# Fitting a minibinder to ArdA

How can a small helical protein cover exposed hydrocarbon without stranding the charges around it? That is the problem at this site on ArdA, an antirestriction protein from Actinomycetes, where alanines and leucines lie among arginines and acidic residues, next to a strand's backbone. All structures and outcomes here come from computation, not experiment.

Target: MSQISPSEAAEWARVLLAVPEHQRDALCAWTASGSYVAEGTGDLPSVSDFEERFCGTWGSFRDYAETLAEEIGLIPQDAPEELVRYFNWVAWTRDLEHDYTVVRADAISVYVFRNL

Starting binder, 65 residues: NNGYNMSKESLIKGIKLGKELLKMFKEAYKQGEVTKEEYKEFSKVLRQRVEFLERQLEEVEREEQ

In silico complex, binder last:
Amino acid sequence: MSQISPSEAAEWARVLLAVPEHQRDALCAWTASGSYVAEGTGDLPSVSDFEERFCGTWGSFRDYAETLAEEIGLIPQDAPEELVRYFNWVAWTRDLEHDYTVVRADAISVYVFRNL
Amino acid sequence: NNGYNMSKESLIKGIKLGKELLKMFKEAYKQGEVTKEEYKEFSKVLRQRVEFLERQLEEVEREEQ
């Protein structure tokens, strides 16, 4: 990680070119976070790692967590209204965040990456 | 309170890594490994990210007071 050759930097440039222009900052932010694990190719991320781990840009991790909960059916659609009303989003979001790397994208948004 | 901000240590490491990448992009360009257009585009994106991290580091340091 601390020693990068020019040829590794060139490979990095090709990875950056492989992602859409609006996602290139996310790749840079993820690399700078130090939380990624290179896919068996030295200290640099691969396109497949980035695509597998990147969960998008969100207003907050809470926004991502709520969307994920809906997608996985955490609260069944036929759940009693009281269960839905009193679900502890704060605790669930806090516990979920341990499995993610969240990096500020700008003043109002974050990038979300899955760990592992 | 805002559990997803990078720590001071992580910011320092990220800034150092970003600057090393910028230096090596320049060397890759000199060696013909990347085009001038690629070098300019990649350096622009990475420099902007490094500058953002530097501003975050300033915020963290001020909040410690």
């Amino acid at each position: 990680m601390s020693q990068i050759s020019p040829s590794e930097a060139a490979e990095w440039a090709r990875v950056l070119l492989a992602v859409p222009e609006h996602q290139r900052d996310a790749l840079c932010a993820w690399t700078a976070s130090g939380s990624y694990v290179a896919e068996g190719t030295g200290d640099l991320p691969s396109v497949s790692d980035f695509e597998e781990r990147f969960c998008g840009t969100w207003g907050s991790f809470r926004d991502y967590a709520e969307t994920l909960a809906e997608e996985i059916g955490l609260i069944p659609q036929d759940a009693p209204e009281e269960l839905v009303r009193y679900f502890n989003w704060v605790a669930w979001t806090r516990d979920l965040e341990h499995d993610y790397t969240v990096v500020r994208a700008d003043a109002i948004s974050v990038y979300v990456f899955r760990n592992l | 309170n805002n559990g997803y901000n990078m720590s001071k240590e992580s910011l320092i490491k990220g800034i150092k890594l970003g600057k090393e990448l910028l230096k090596m992009f320049k060397e890759a360009y000199k060696q013909g490994e990347v085009t001038k257009e690629e070098y300019k585009e990649f350096s622009k994106v990475l420099r902007q990210r490094v500058e953002f991290l530097e501003r975050q580091l300033e915020e963290v340091e001020r909040e410690e007071q």

Each design is compared with the parent sequence, the best so far. Substitutions are always in the binder.

## Design 1

Q: What does G3N+M24Q+E33L do?

A: Predicted affinity is higher, and this becomes the parent sequence. Q24, in the first helix, keeps methionine's packing against the target's I4, S5 and P6. Loop residue L33 reaches the target's P6 and makes a backbone hydrogen bond to its R14, while N3 makes no lasting contact. The new loop contacts may help, but no substitution is isolated.

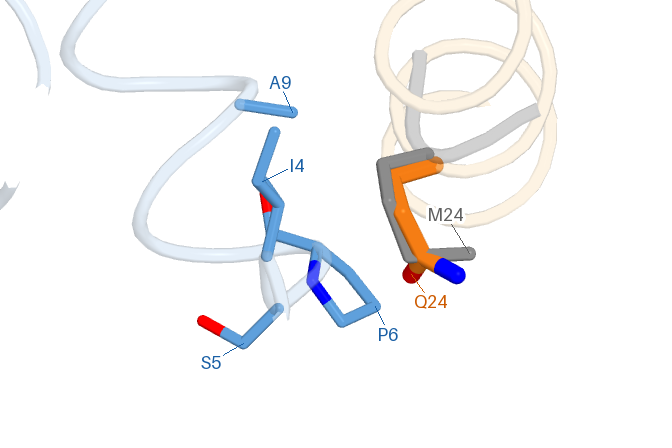
M24Q beside target I4, S5, P6 and A9, with the old side chain gray, the new one orange and target residues blue. Each close-up shows one of several predicted models, with close polar atoms joined by dashes; the text follows the consensus of the predictions, so the two can differ.

## Design 2

Q: What happens with F25V?

A: This is a better predicted binder and is carried forward. F25 rested on the target's A13, whereas V25 only grazes A9 and A13. Other binder residues gain packing against the target's I4, L16 and L17, so removing the ring may let the helices settle closer.

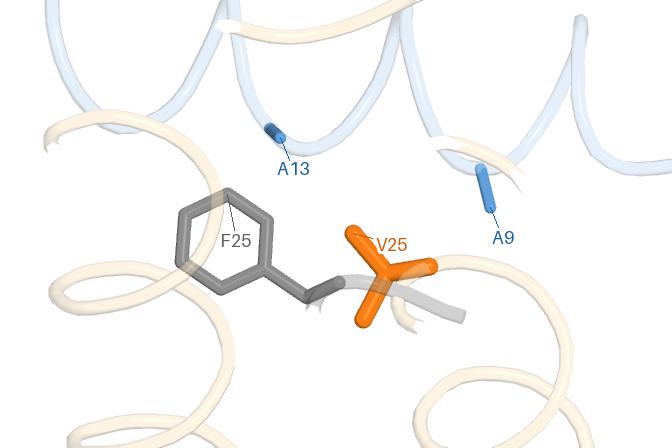
F25V with target A9 and A13.

## Design 3

Q: How does Y4Q+E37K+E41D fare?

A: Predicted affinity is lower, so the parent stays. Q4 gains a hydrogen bond to the backbone of the target's G59. In the second helix, however, K37 leaves the target's L17, and the shorter D41 loses both packing on its L16 and a salt bridge to its R24. Those losses plausibly outweigh the gain.

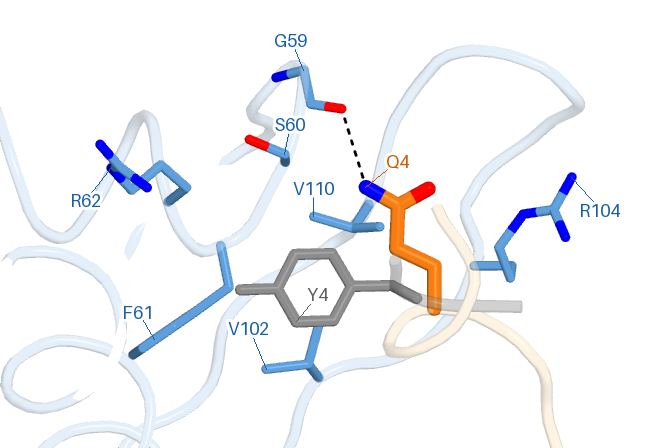
Y4Q near target G59, R104 and V110.

## Design 4

Q: What about N1S+A28M+V45L?

A: It is expected to be a much weaker binder. Position 1 stays out of contact, M28 spreads from the target's P6 onto S7 and A10, and L45 trades the target's C28 for L17. The binder shifts, and its Q31 and L33 leave P6. Added bulk on both helices may disturb the fit.

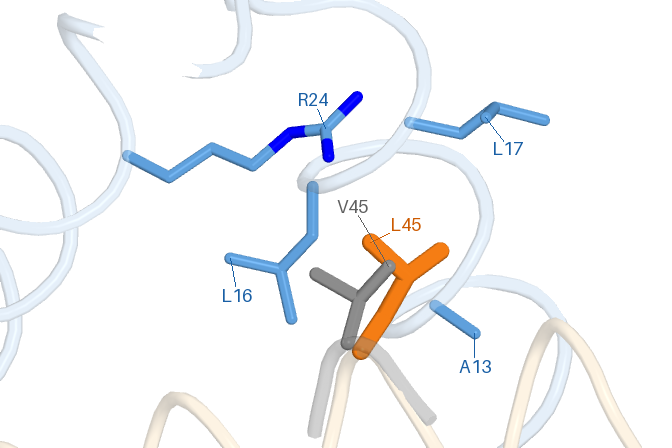
V45L with target A13, L16, L17 and R24, the old binder overlaid on the new pose.

## Design 5

Q: Where does N2D+L33N+R49H lead?

A: Predicted affinity is higher, giving a new parent sequence. D2 and N33 hold no steady contacts. H49 gives up arginine's salt bridge to the target's D25 and its backbone bonds to R104 and A105, and lies against L16 and C28.

The binder repositions, and its Y4 hydrogen-bonds to the target's E97 and pairs backbones with R104. A compact residue at 49 may permit this, but design 4 gained the same Y4 bonds, so they cannot be the whole explanation.

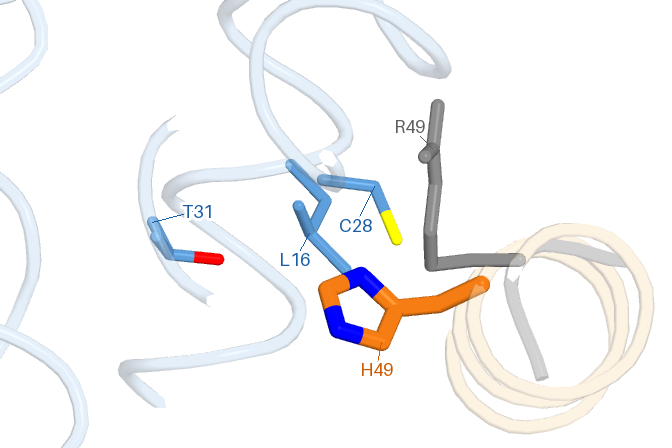
R49H with target L16, C28 and T31, the old binder overlaid on the new pose.

## Design 6

Q: What follows from N3R+Y4R+Q24S?

A: The result is a far poorer predicted binder. R3 puts positive charge near the target's R104. R4 keeps the backbone pairing but loses tyrosine's bond to the target's E97 and most of its strand packing. S24 retreats to the target's I4. Charge repulsion and the missing ring are both plausible causes.

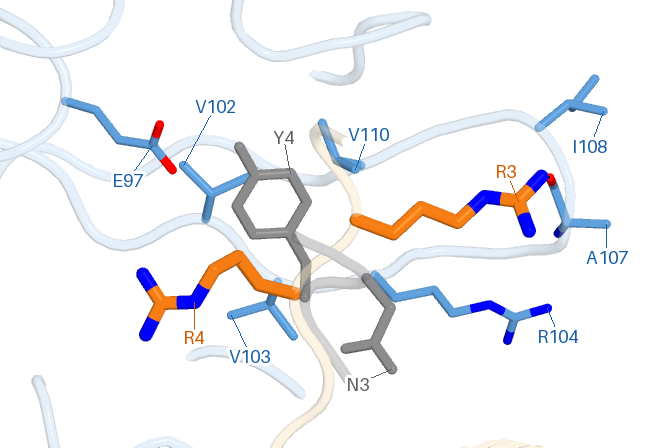
Y4R and N3R near target E97, V102, R104 and A107.

## Design 7

Q: How does A28L+F42Y+F52S compare?

A: Predicted affinity is lower. L28 adds contact with the target's S7, and Y42 keeps its packing while hydrogen-bonding to the target's R14. S52 bonds to the target's D25 but abandons A29 and Y111, and the binder's Y4 loses its hydrogen bonds. A small hydroxyl probably cannot replace the ring's coverage at 52.

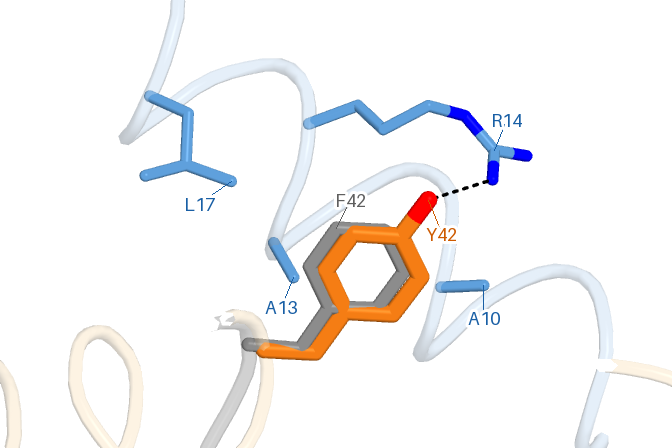
F42Y with target A10, A13, R14 and L17.

## Design 8

Q: What is the effect of E38L+Q48N+L53I?

A: Predicted affinity is much lower. L38 touches the target's R14 and L17 but cannot form the parent's salt bridge with R14. I53 loses the target's C28, N48 makes no stable contact, and the pose moves. The lost charge pair is one suspect among several.

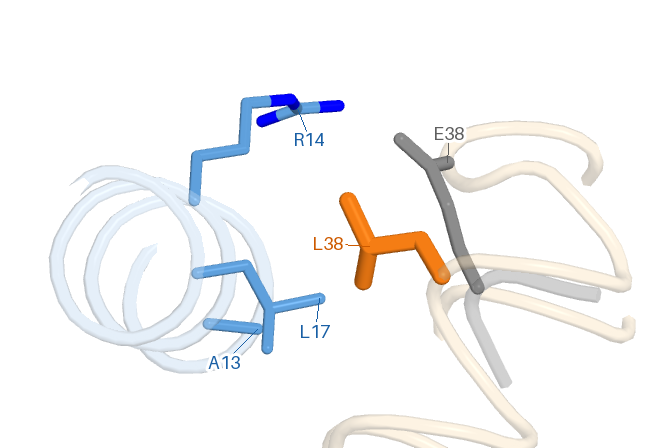
E38L with target A13, R14 and L17, the old binder overlaid on the new pose.

## Design 9

Q: Does Q48L matter?

A: Predicted affinity is essentially unchanged, and the parent is retained. Q48 only brushes the target's E21 and R24, and leucine finds no steady partner. Hydrophobicity presumably earns little where there is nothing to cover.

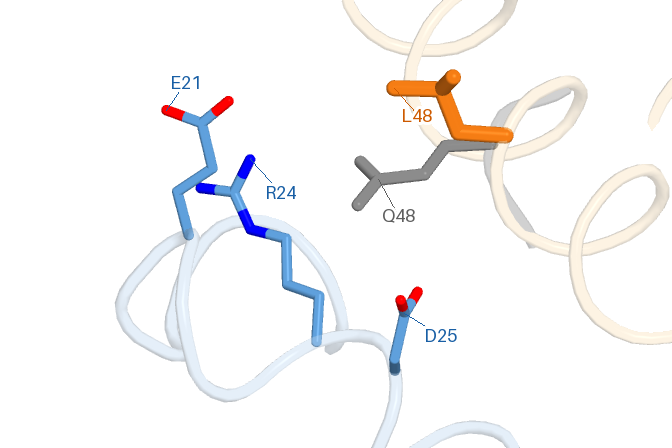
Q48L near target E21, R24 and D25.

## Design 10

Q: What does L21D do?

A: It is expected to be a weaker binder. L21, in the first helix, sits against the target's I4, A9 and W12, which aspartate scarcely reaches. The binder's L17 also loses I4 and W12. A short, charged side chain seems ill suited to this nonpolar patch.

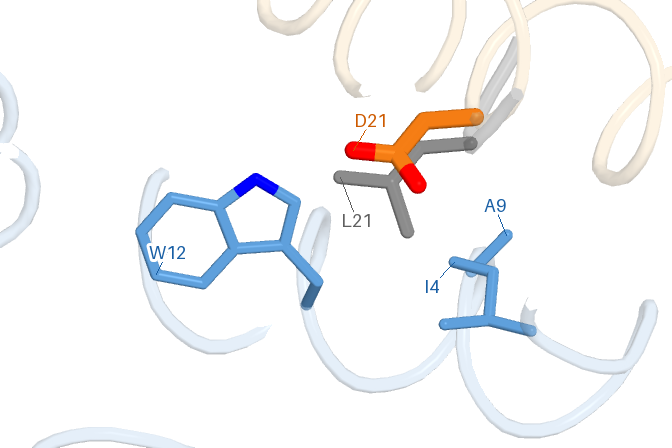
L21D with target I4, A9 and W12.

## Design 11

Q: And M6L+A28K+R55M?

A: Predicted affinity is about the same, so the parent stands. L6 keeps the target's A32, S33 and V103 but loses A29. K28 adds a hydrogen bond to the backbone of the target's P6, while M55 drops the salt bridge to its D25. These changes may offset one another, or each may matter little.

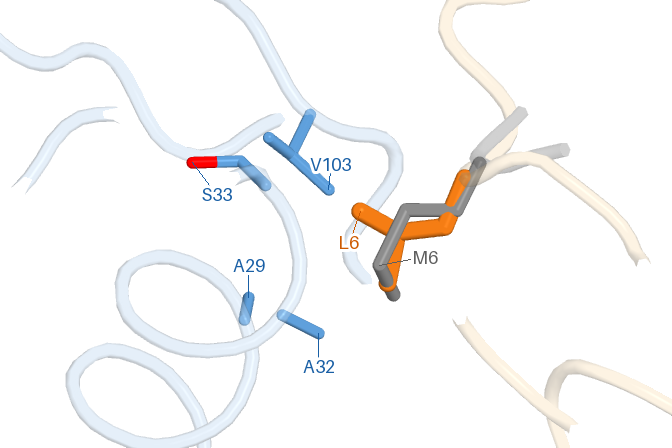
M6L with target A29, A32, S33 and V103.

## Design 12

Q: What happens with Q24G?

A: Predicted affinity hardly moves, and the substitution is not kept. Glycine gives up the packing on the target's I4, S5 and P6, so the contacts do not explain the result. This side chain appears dispensable, which points suspicion in design 6 toward the arginines.

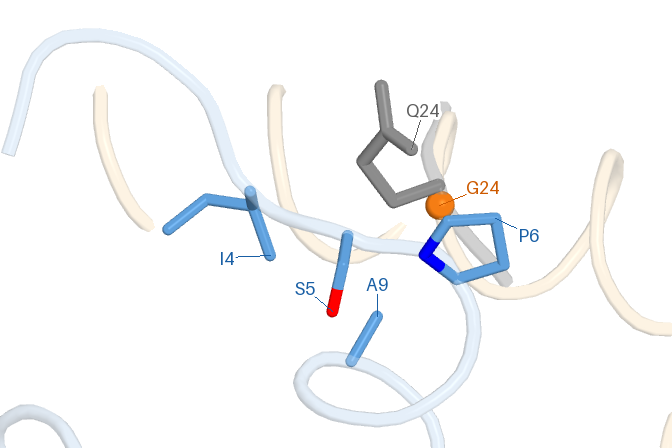
Q24G with target I4, S5, P6 and A9.

## Design 13

Q: How does N5Q+E20I+E27V fare?

A: It is a much poorer predicted binder. I20 and V27 touch the target's I4 and P6, as the glutamates did. Q5 loses asparagine's hydrogen bond to the target's R104, the pose shifts, and the binder's Y4 no longer pairs with that residue. Strand contact may be the cost, though the responsible substitution is unclear.

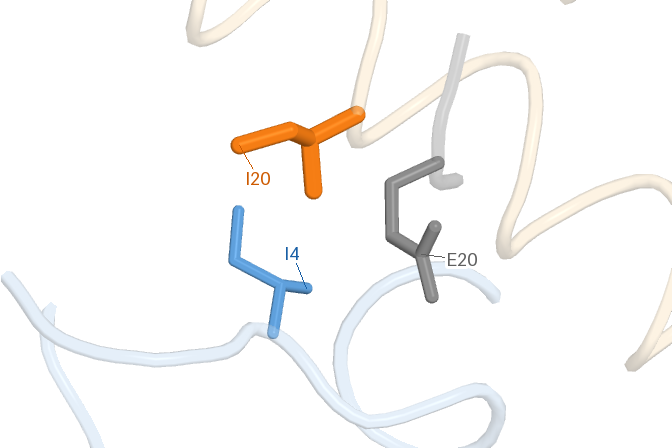
E20I beside target I4.

## Design 14

Q: What comes of E38W?

A: Predicted affinity is far lower. Tryptophan cannot replace glutamate's salt bridge to the target's R14, and the variant cannot be placed reliably, so its contacts are uncertain. Together with design 8, this suggests that position 38 favors an acid over a hydrophobic group.

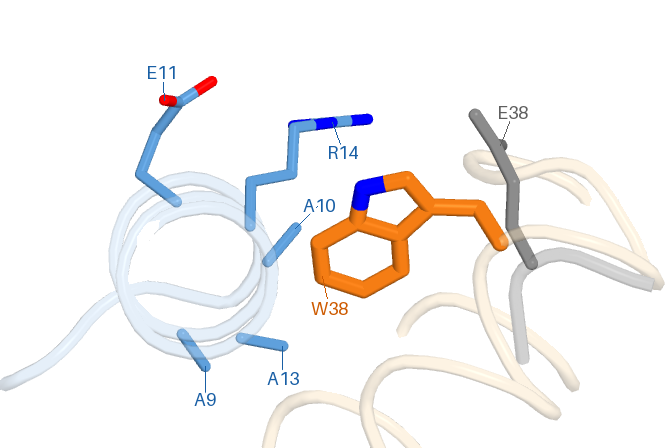
E38W near target A10, A13 and R14, the variant overlaid on the earlier design's pose.

## Design 15

Q: What does F52Y change?

A: The design is expected to be a weaker binder. The ring still covers the target's D25, C28, A29 and Y111, and tyrosine adds a hydrogen bond to the R104 backbone. But the binder's Q56 loses its bond to that backbone, and its Y4 stops packing on R104. The hydroxyl may displace existing interactions.

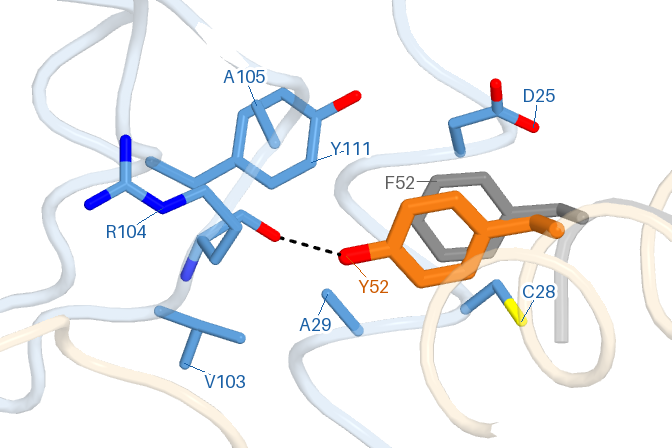
F52Y with target D25, C28, A29, R104 and Y111.

## Design 16

Q: How does N5W+H49Y+Q56Y compare?

A: Predicted affinity is similar, and the parent remains. W5 exchanges a hydrogen bond to the target's R104 for packing on R104 and D106. Y49 keeps the target's L16 and C28 and bonds to T31, while Y56 retains one of two backbone bonds. Together the rings are accommodated without evident benefit.

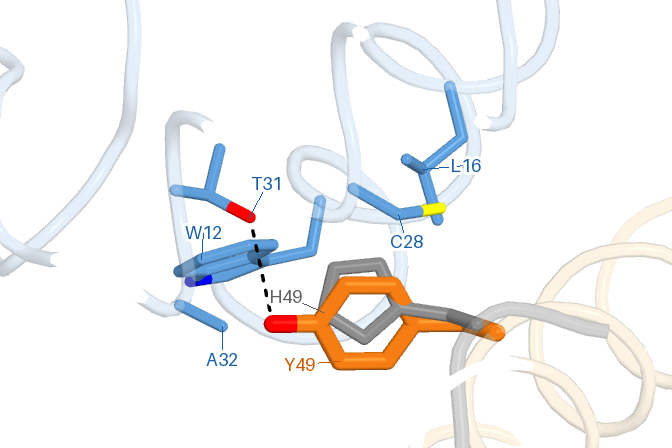
H49Y with target W12, L16, C28, T31 and A32.

## What ArdA asks of a binder

The best sequence is design 5, carrying N2D+G3N+M24Q+F25V+E33N+R49H relative to the start. It is a far better predicted binder than the starting sequence, and its interface is modelled with confidence.

Final binder: NDNYNMSKESLIKGIKLGKELLKQVKEAYKQGNVTKEEYKEFSKVLRQHVEFLERQLEEVEREEQ

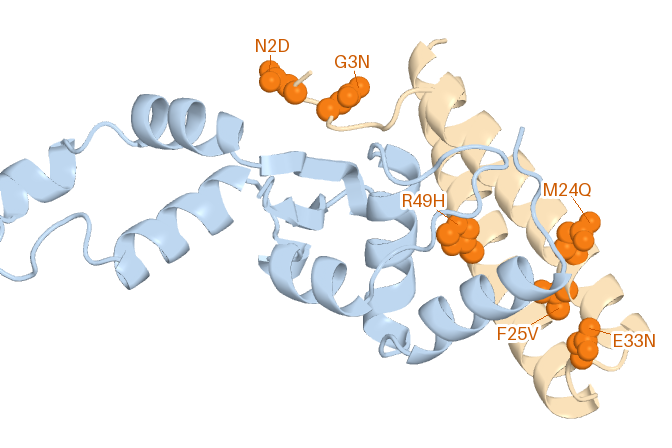
The final complex, with the target pale blue, the binder pale orange and side chains that differ from the start as orange spheres.

The predictions favor nonpolar cover for the target's helices: binder L21 against I4, A9 and W12, a small V25 beside A9, and F52 over C28, A29 and Y111. Binder F42 and V45 cover the target's A13 and L17, though neither is varied alone.

They also favor well-placed polar partners: binder E38 for the target's R14, and binder Y4, supported by N5 and Q56, along the strand around R104. Histidine or tyrosine appears to fit at binder position 49, while 24 and 48 look permissive.

The predictions argue against aspartate at 21, phenylalanine at 25, hydrophobic replacements at 38 and tyrosine at 52. Less certainly, because the substitutions come in groups, they disfavor arginines at 3 and 4 and added bulk at 28 and 45 together.